Target, a LicD family protein: MKWIMRIFVLLAIVGGAFYYMKSGNGYYLTKQYYVKVTTDSKVENEKLSNGEVLTYHVYDEKVYDKKGEERELKISLQNELEKNQYYLIDWEDRRGIVSKIAKVNQAKIDKGILDKLNANS

Starting design, a 66-residue minibinder: LFEYLFDKEFLRFQKMLLFFFFYFGGGPPEAPEQNVILALEFRREFPGEEGEAVLRAAIEAYRRRQ

The predicted pose of the binder on its target:
């Protein structure tokens, strides 16, 4: 009785999740932003139950889309970025992560956006 | 009928399963180190054995790629 209804509810959740995953293009939408790394990272430490410590880096940075519109993002990474370096990031709003990050040559950044990035320095 | 759907332990399990699929459903991010960040966020929401297991699995998977 009770376990039968629980099984049906669990199957509905699993089935709905698989269907949602398969309909997926909207699910993974990313938006590209330019960022200049202007600050030192905040180092965060998380302790696991076995005593191990996970260390990661948090950057609070102003980023700019291809239209030049400003956004403030909290970027968490396991690896430190190069200070005063320009990056193009793919930001995923749903999960709050940087799904892709690459260095970008400042010569390839539109002048208006580059000026905004340098003004934050 | 409602008592089957409103069992506190079952509702907690449903919430955990829903969030697991929201964080990890649709596959890993292209930046594989971000999967560890996602697992950390999951553990923050569901501290305990399940959250810890998810985080440890994500860390081990990432370390095998190194």
């Amino acid at each position: 009785m009770k376990w039968i209804m629980r099984i049906f509810v669990l199957l509905a959740i699993v089935g709905g999740a698989f269907y949602y995953m398969k309909s997926g293009n909207g699910y993974y939408l990313t938006k590209q932003y330019y960022v200049k790394v202007t600050t030192d990272s905040k180092v965060e430490n998380e302790k696991l139950s076995n005593g191990e410590v996970l260390t990661y880096h948090v950057y609070d940075e102003k980023v700019y889309d291809k239209k030049g519109e400003e956004r403030e993002l909290k970027i968490s990474l396991q690896n430190e970025l190069e200070k005063n370096q320009y990056y193009l990031i793919d930001w995923e709003d749903r999960r709050g992560i940087v799904s892709k990050i690459a260095k970008v040559n400042q010569a390839k950044i539109d002048k208006g956006i580059l000026d905004k990035l340098n003004a934050n320095s | 009928l409602f008592e089957y759907l409103f069992d506190k332990e079952f509702l907690r399990f449903q919430k955990m399963l829903l969030f697991f699929f929201f964080y990890f459903g649709g596959g890993p991010p292209e930046a594989p180190e971000q999967n560890v960040i996602l697992a950390l966020e999951f553990r923050r929401e569901f501290p305990g054995e399940e959250g810890e297991a998810v985080l440890r699995a994500a860390i081990e998977a990432y370390r095998r790629r190194q």

The site combined a largely hydrophobic helix with neighboring strands and loops. The binder's first helix lay along that target helix, and the following loop ran past target Tyr28, Arg95 and Ser99. Its second and third helices covered the strands bearing target Glu46, Leu48 and Tyr56. All structures and effects on binding were computed rather than measured.

## Design 1: L1I and E30N

The prediction for L1I with E30N was a setback. Binder Leu1 had rested against target Met5, while loop residue Glu30 had only grazed target Ser99 and Lys100. The variant could not be placed reliably, so its contacts offered no explanation. The starting design was retained.

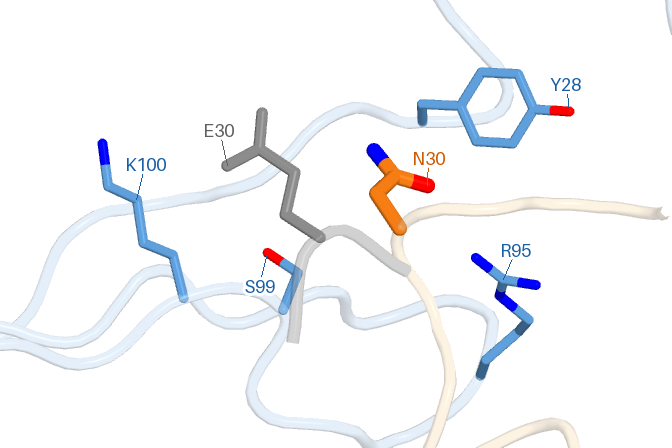
E30N, overlaid on the earlier pose, with the old side chain gray, the new one orange, and target Tyr28, Arg95, Ser99 and Lys100 blue. Here and below, any dashes link polar atoms that lie close in one sampled model; some don't hold up in repeat predictions, and the text doesn't count them.

## Design 2: L1I and G27P

When L1I and G27P were modeled, the complex was stabilized. Binder Ile1 had no consistent partner, but Pro27 kept the loop's backbone hydrogen bond to target Arg95 and added packing against Tyr28. Nearby, binder Glu30 gained a backbone hydrogen bond with target Ser99. Proline may have stiffened the loop in a useful shape, although its effect was not isolated. Both mutations were carried forward.

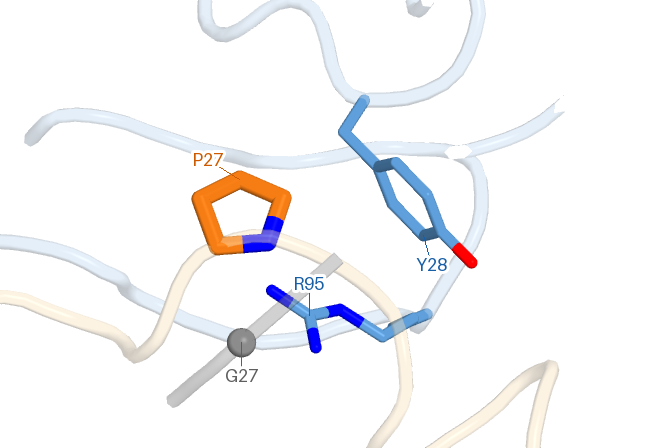
G27P beside target Tyr28 and Arg95.

## Design 3: Y23Q and Y62L

The computed binding call for Y23Q with Y62L was a loss. Binder Gln23 preserved the backbone hydrogen bond to target Arg95. In the third helix, however, Leu62 scarcely reached target Gln78, against which the tyrosine had packed, and binder Glu33 lost contacts with target Leu77 and Gln78. That patch may have loosened, and neither mutation was kept.

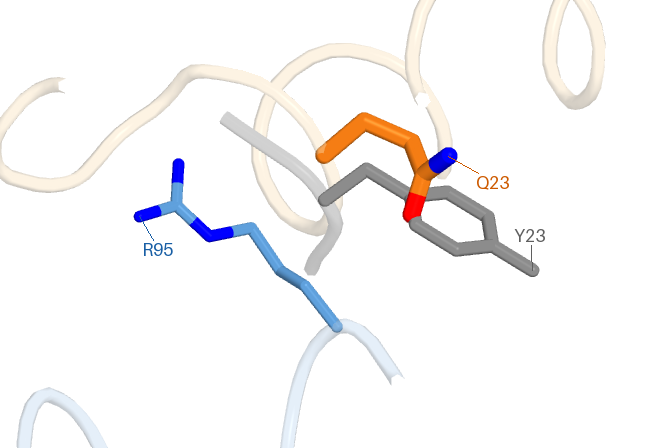
Y23Q beside target Arg95.

## Design 4: A31S

Relative to the best design so far, A31S left the predicted association about the same. Binder Ala31 had made a backbone hydrogen bond with target Ser99, whereas serine held no lasting contact. New contacts elsewhere, including binder Pro27 against target Thr30, may have compensated. Alanine stayed.

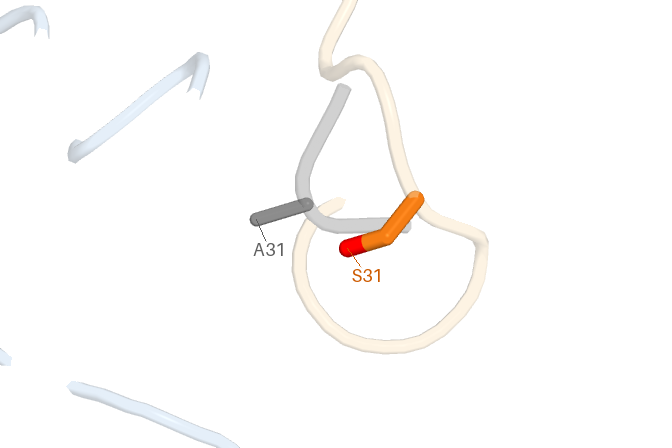
A31S, with the old binder overlaid on the new pose and no target residue close enough to draw.

## Design 5: Y4F and L40R

The binder received Y4F and L40R, and predicted binding declined. Its Phe4 lost the tyrosine's contact with target Lys2. In the second helix, Leu40 had packed against target Glu46 and Tyr56; arginine kept Tyr56, formed a salt bridge with Glu44 and hydrogen-bonded to Ser76. These polar gains apparently did not offset the losses, which included binder Val36 against target Leu54. Both mutations were dropped.

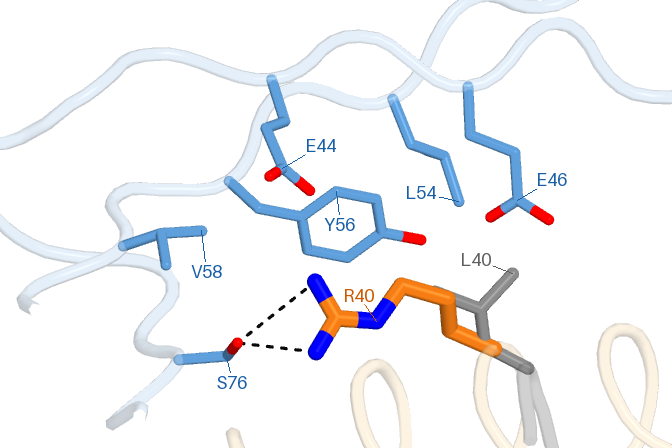
L40R among target Glu44, Glu46, Tyr56 and Ser76.

## Design 6: F22E

The prediction for F22E was an improvement. Near the end of the binder's first helix, Phe22 had lain against target Met21, Tyr27 and Arg95. Glutamate still touched Met21 and Tyr27, while adding a hydrogen bond to Tyr27 and a salt bridge with Arg94. It probably suited this mixed surface by offering both a short carbon chain for packing and a charged tip. F22E was carried forward.

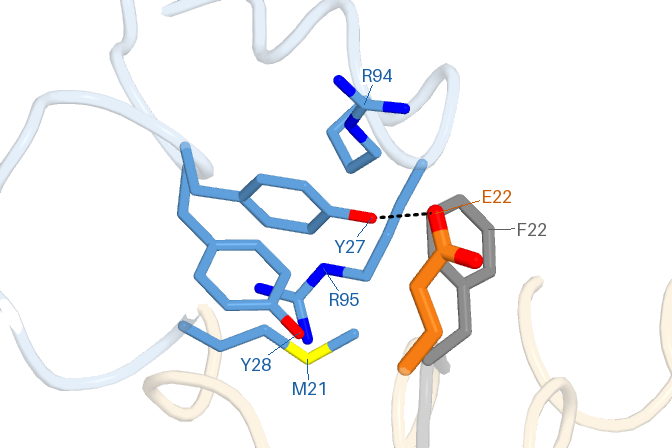
F22E among target Met21, Tyr27, Arg94 and Arg95.

## Design 7: A31E

When A31E was modeled, the complex became more stable. Like alanine, glutamate in this binder loop paired its backbone with that of target Ser99. It also reached target Lys100 and Ile101 and hydrogen-bonded to the Ile101 backbone, plausibly securing the loop farther along the strand. A31E was kept.

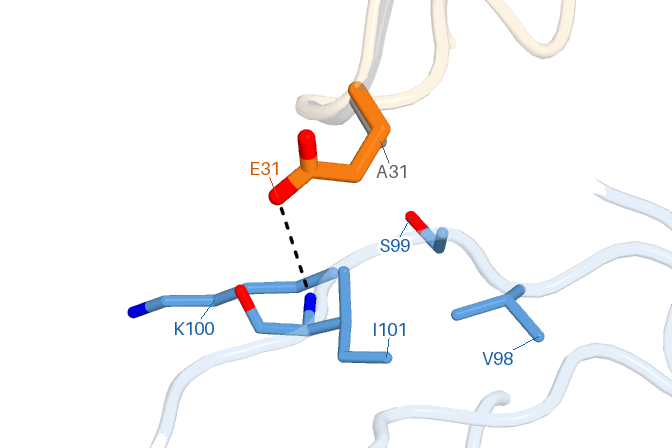
A31E alongside target Ser99, Lys100 and Ile101.

## Design 8: E22F

The computed binding call for E22F was a large loss. The restored phenylalanine touched only target Arg94, giving up glutamate's packing against Met21 and Tyr27 and its hydrogen bonds to Tyr27 and Tyr28. This reversal supported the idea that polar bonding mattered more here than aromatic bulk. The binder retained Glu22.

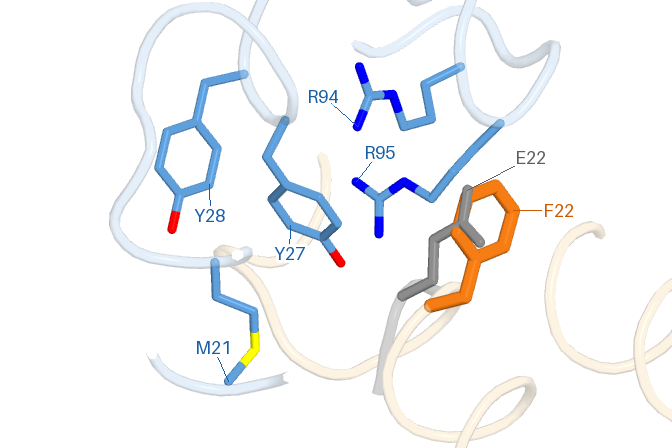
E22F among target Met21, Tyr27, Tyr28 and Arg94.

## Design 9: E31N

Compared with the best design so far, E31N did not appreciably alter the predicted association. Asparagine kept the backbone pairing with target Ser99 but lost Lys100 and Ile101, while binder Pro29 regained contact with target Ser99. Glutamate's charge and reach therefore seemed dispensable here, although it remained in the design.

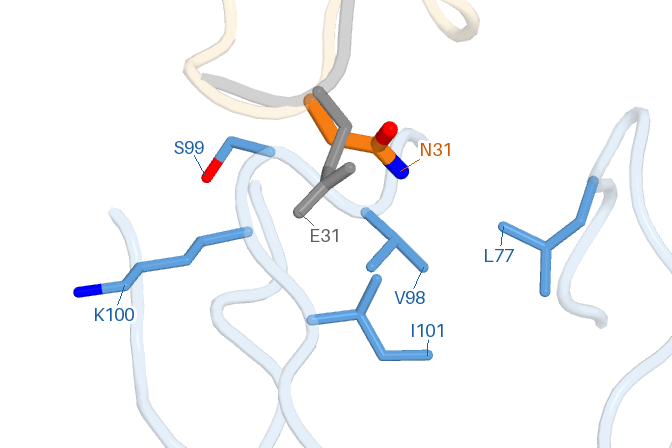
E31N near target Leu77, Ser99, Lys100 and Ile101.

## Design 10: E22D and R43Y

E22D and R43Y were introduced together, and the expected outcome for binding was a decline. The binder's shorter Asp22 bonded to target Tyr27 and Arg94 but no longer reached Met21. In the second helix, Tyr43 lay against target Glu46 and Leu48, sacrificing arginine's salt bridge to Glu46 and hydrogen bond to the Lys47 backbone. Either mutation could have been responsible, and neither was kept.

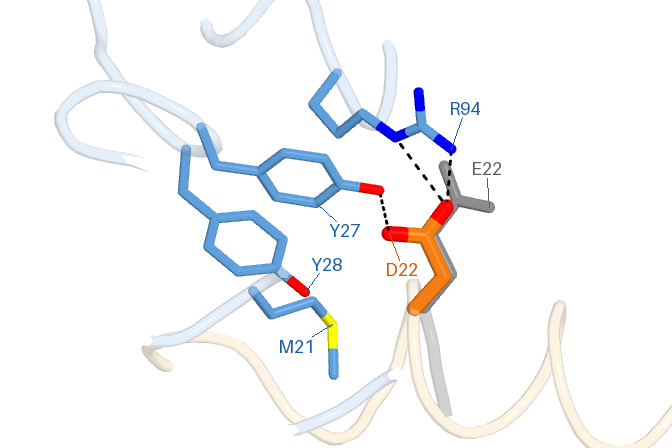
E22D among target Met21, Tyr27, Tyr28 and Arg94.

## Design 11: F21L and E33D

For F21L with E33D, the prediction was an improvement. Binder Phe21 had touched target Val14; leucine instead met Phe18 and Met21, while binder Leu18 took over the Val14 contact. In the second helix, Asp33 kept a hydrogen bond to the backbone of target Gln78 but lost Leu77. A closer fit between the hydrophobic helices may have helped, though neither mutation was tested alone. Both were carried forward.

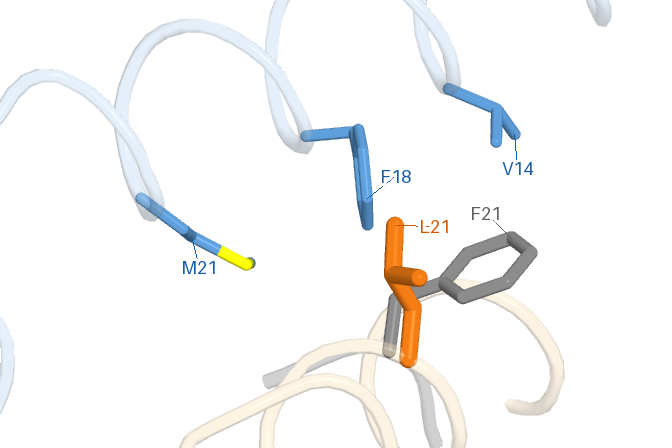
F21L beside target Val14, Phe18 and Met21.

## Design 12: E22Y and E31Q

When E22Y and E31Q were modeled, the complex was greatly destabilized. Binder Gln31 preserved glutamate's contacts with target Ser99, Lys100 and Ile101. Binder Tyr22 still touched target Arg94 but lost the salt bridge, along with the Met21 and Tyr27 contacts. Given the E22F result, position 22 was the likelier cause. The pair was discarded.

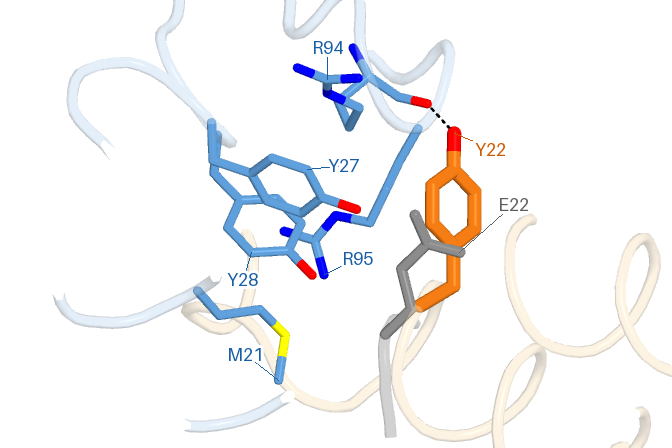
E22Y among target Met21, Tyr27, Tyr28 and Arg94.

## Design 13: G26W

For G26W, the computed binding call was a large loss. Binder Gly26 had only brushed target Lys22, Tyr28 and Arg95. Tryptophan made a backbone hydrogen bond to target Arg94, but the binder's first helix lost some packing against target Leu10 and Val14. The loop may have needed glycine's small size or backbone freedom to seat that helix. Glycine stayed.

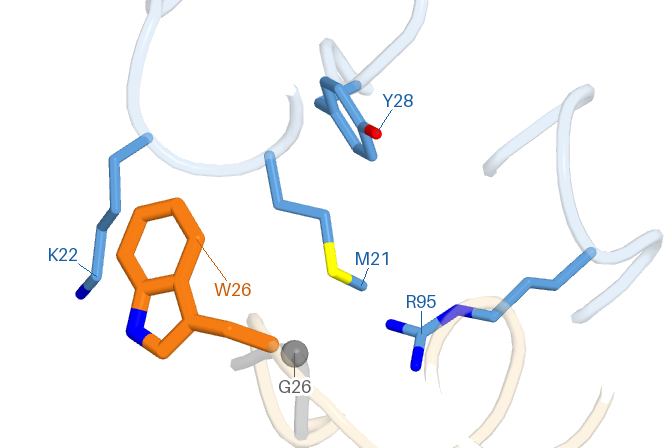
G26W near target Met21, Lys22, Tyr28 and Arg95.

## Design 14: F10W

Relative to the best design so far, F10W left the modeled association essentially unchanged. Tryptophan in the first helix kept phenylalanine's packing against target Arg6 and Leu10 and added Trp3, while binder Gln14 lost target Ile13. The larger ring seemed to fit without net benefit and was not adopted.

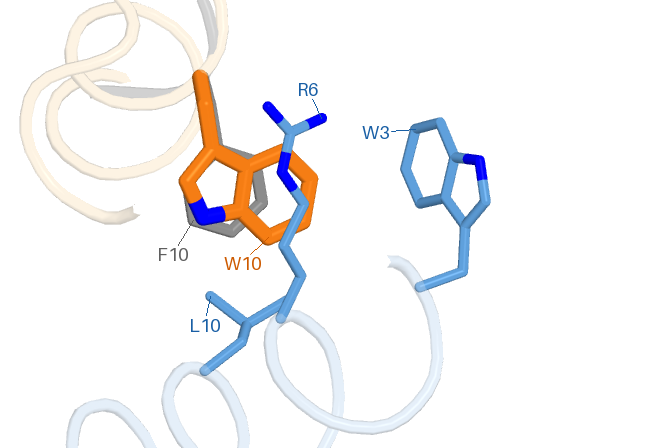
F10W beside target Trp3, Arg6 and Leu10.

## Design 15: E30R and L55A

The binder received E30R and L55A, and predicted binding declined. Its Glu30 had formed a salt bridge with target Lys100, whereas arginine put a positive charge beside that lysine. In the third helix, Ala55 hardly reached target Leu48, against which leucine had packed. Repulsion and lost hydrophobic contact could both have contributed, and neither mutation was kept.

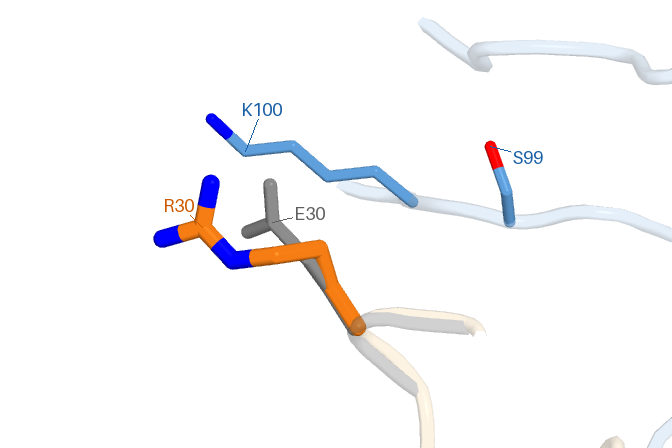
E30R beside target Ser99 and Lys100.

## Design 16: L5D

The prediction for L5D was a neutral change. Binder Leu5 had touched target Met5, while aspartate found no regular partner. This suggested that the contact, near the binder's N-terminus, contributed little. Leucine stayed.

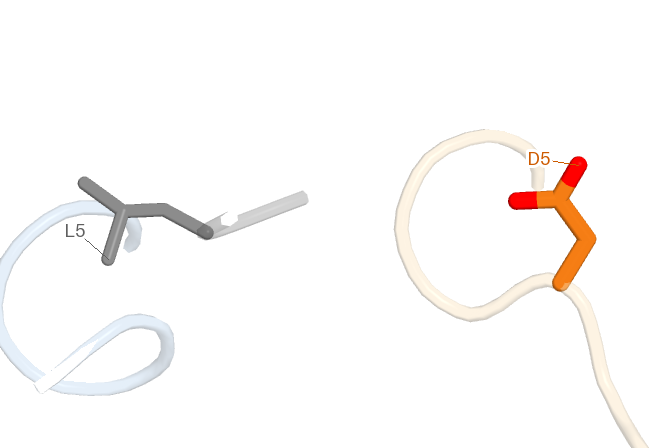
L5D, with the old binder overlaid on the new pose and no target residue near enough to show.

## Design 17: F2Y and E31R

When F2Y and E31R were modeled, the complex was destabilized. Binder Tyr2 skimmed target Val9 and Ile13, where phenylalanine had made no persistent contact. Binder Arg31 kept the pairing with target Ser99 and touched Leu77 and Ile101, but lost the Lys100 contact and the Ile101 hydrogen bond. Positive charge may have been unwelcome near that lysine, though the mutations were not separated. Both were dropped.

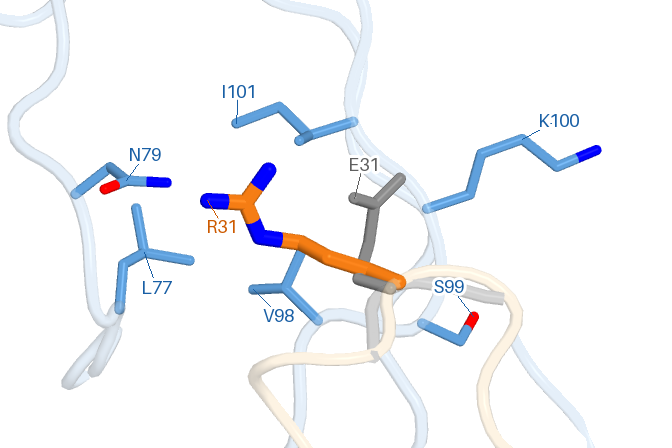
E31R near target Leu77, Ser99, Lys100 and Ile101.

## What the predictions favor

Design 11 was the best overall, carrying L1I, F21L, F22E, G27P, A31E and E33D. It was predicted to bind far better than the start, with a confidently modeled interface.

Final sequence: IFEYLFDKEFLRFQKMLLFFLEYFGGPPPEEPDQNVILALEFRREFPGEEGEAVLRAAIEAYRRRQ

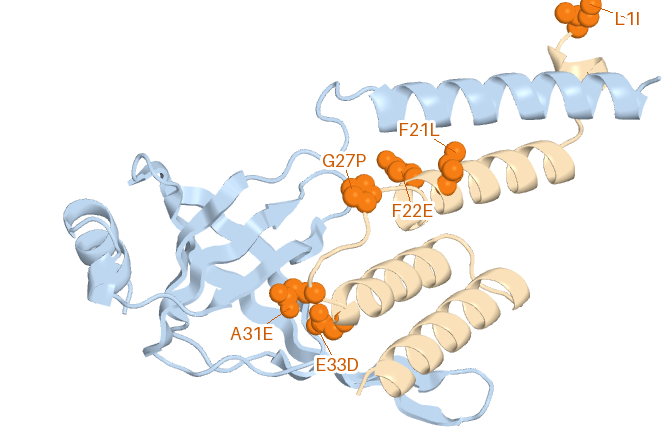
The final complex, with the target pale blue, the binder pale orange and the side chains that differ from the start as orange spheres.

Along the target helix, the predictions favor hydrophobic binder residues such as Phe10, Leu18 and Leu21. The clearest preference is for glutamate at binder position 22, meeting target Met21, Tyr27 and Arg94. The favored loop has Gly26 and Pro27, followed by backbone pairing with target Ser99, an acidic residue at 30 facing target Lys100, and glutamate or asparagine at 31.

On the less certain evidence of paired mutations, the predictions also favor keeping binder Leu40 and Arg43 by target Glu46, binder Leu55 on target Leu48, and binder Asp33 and Tyr62 by target Gln78. They argue most strongly against aromatic rings at binder position 22 and bulk at 26, and more tentatively against positive charge at 30 or 31.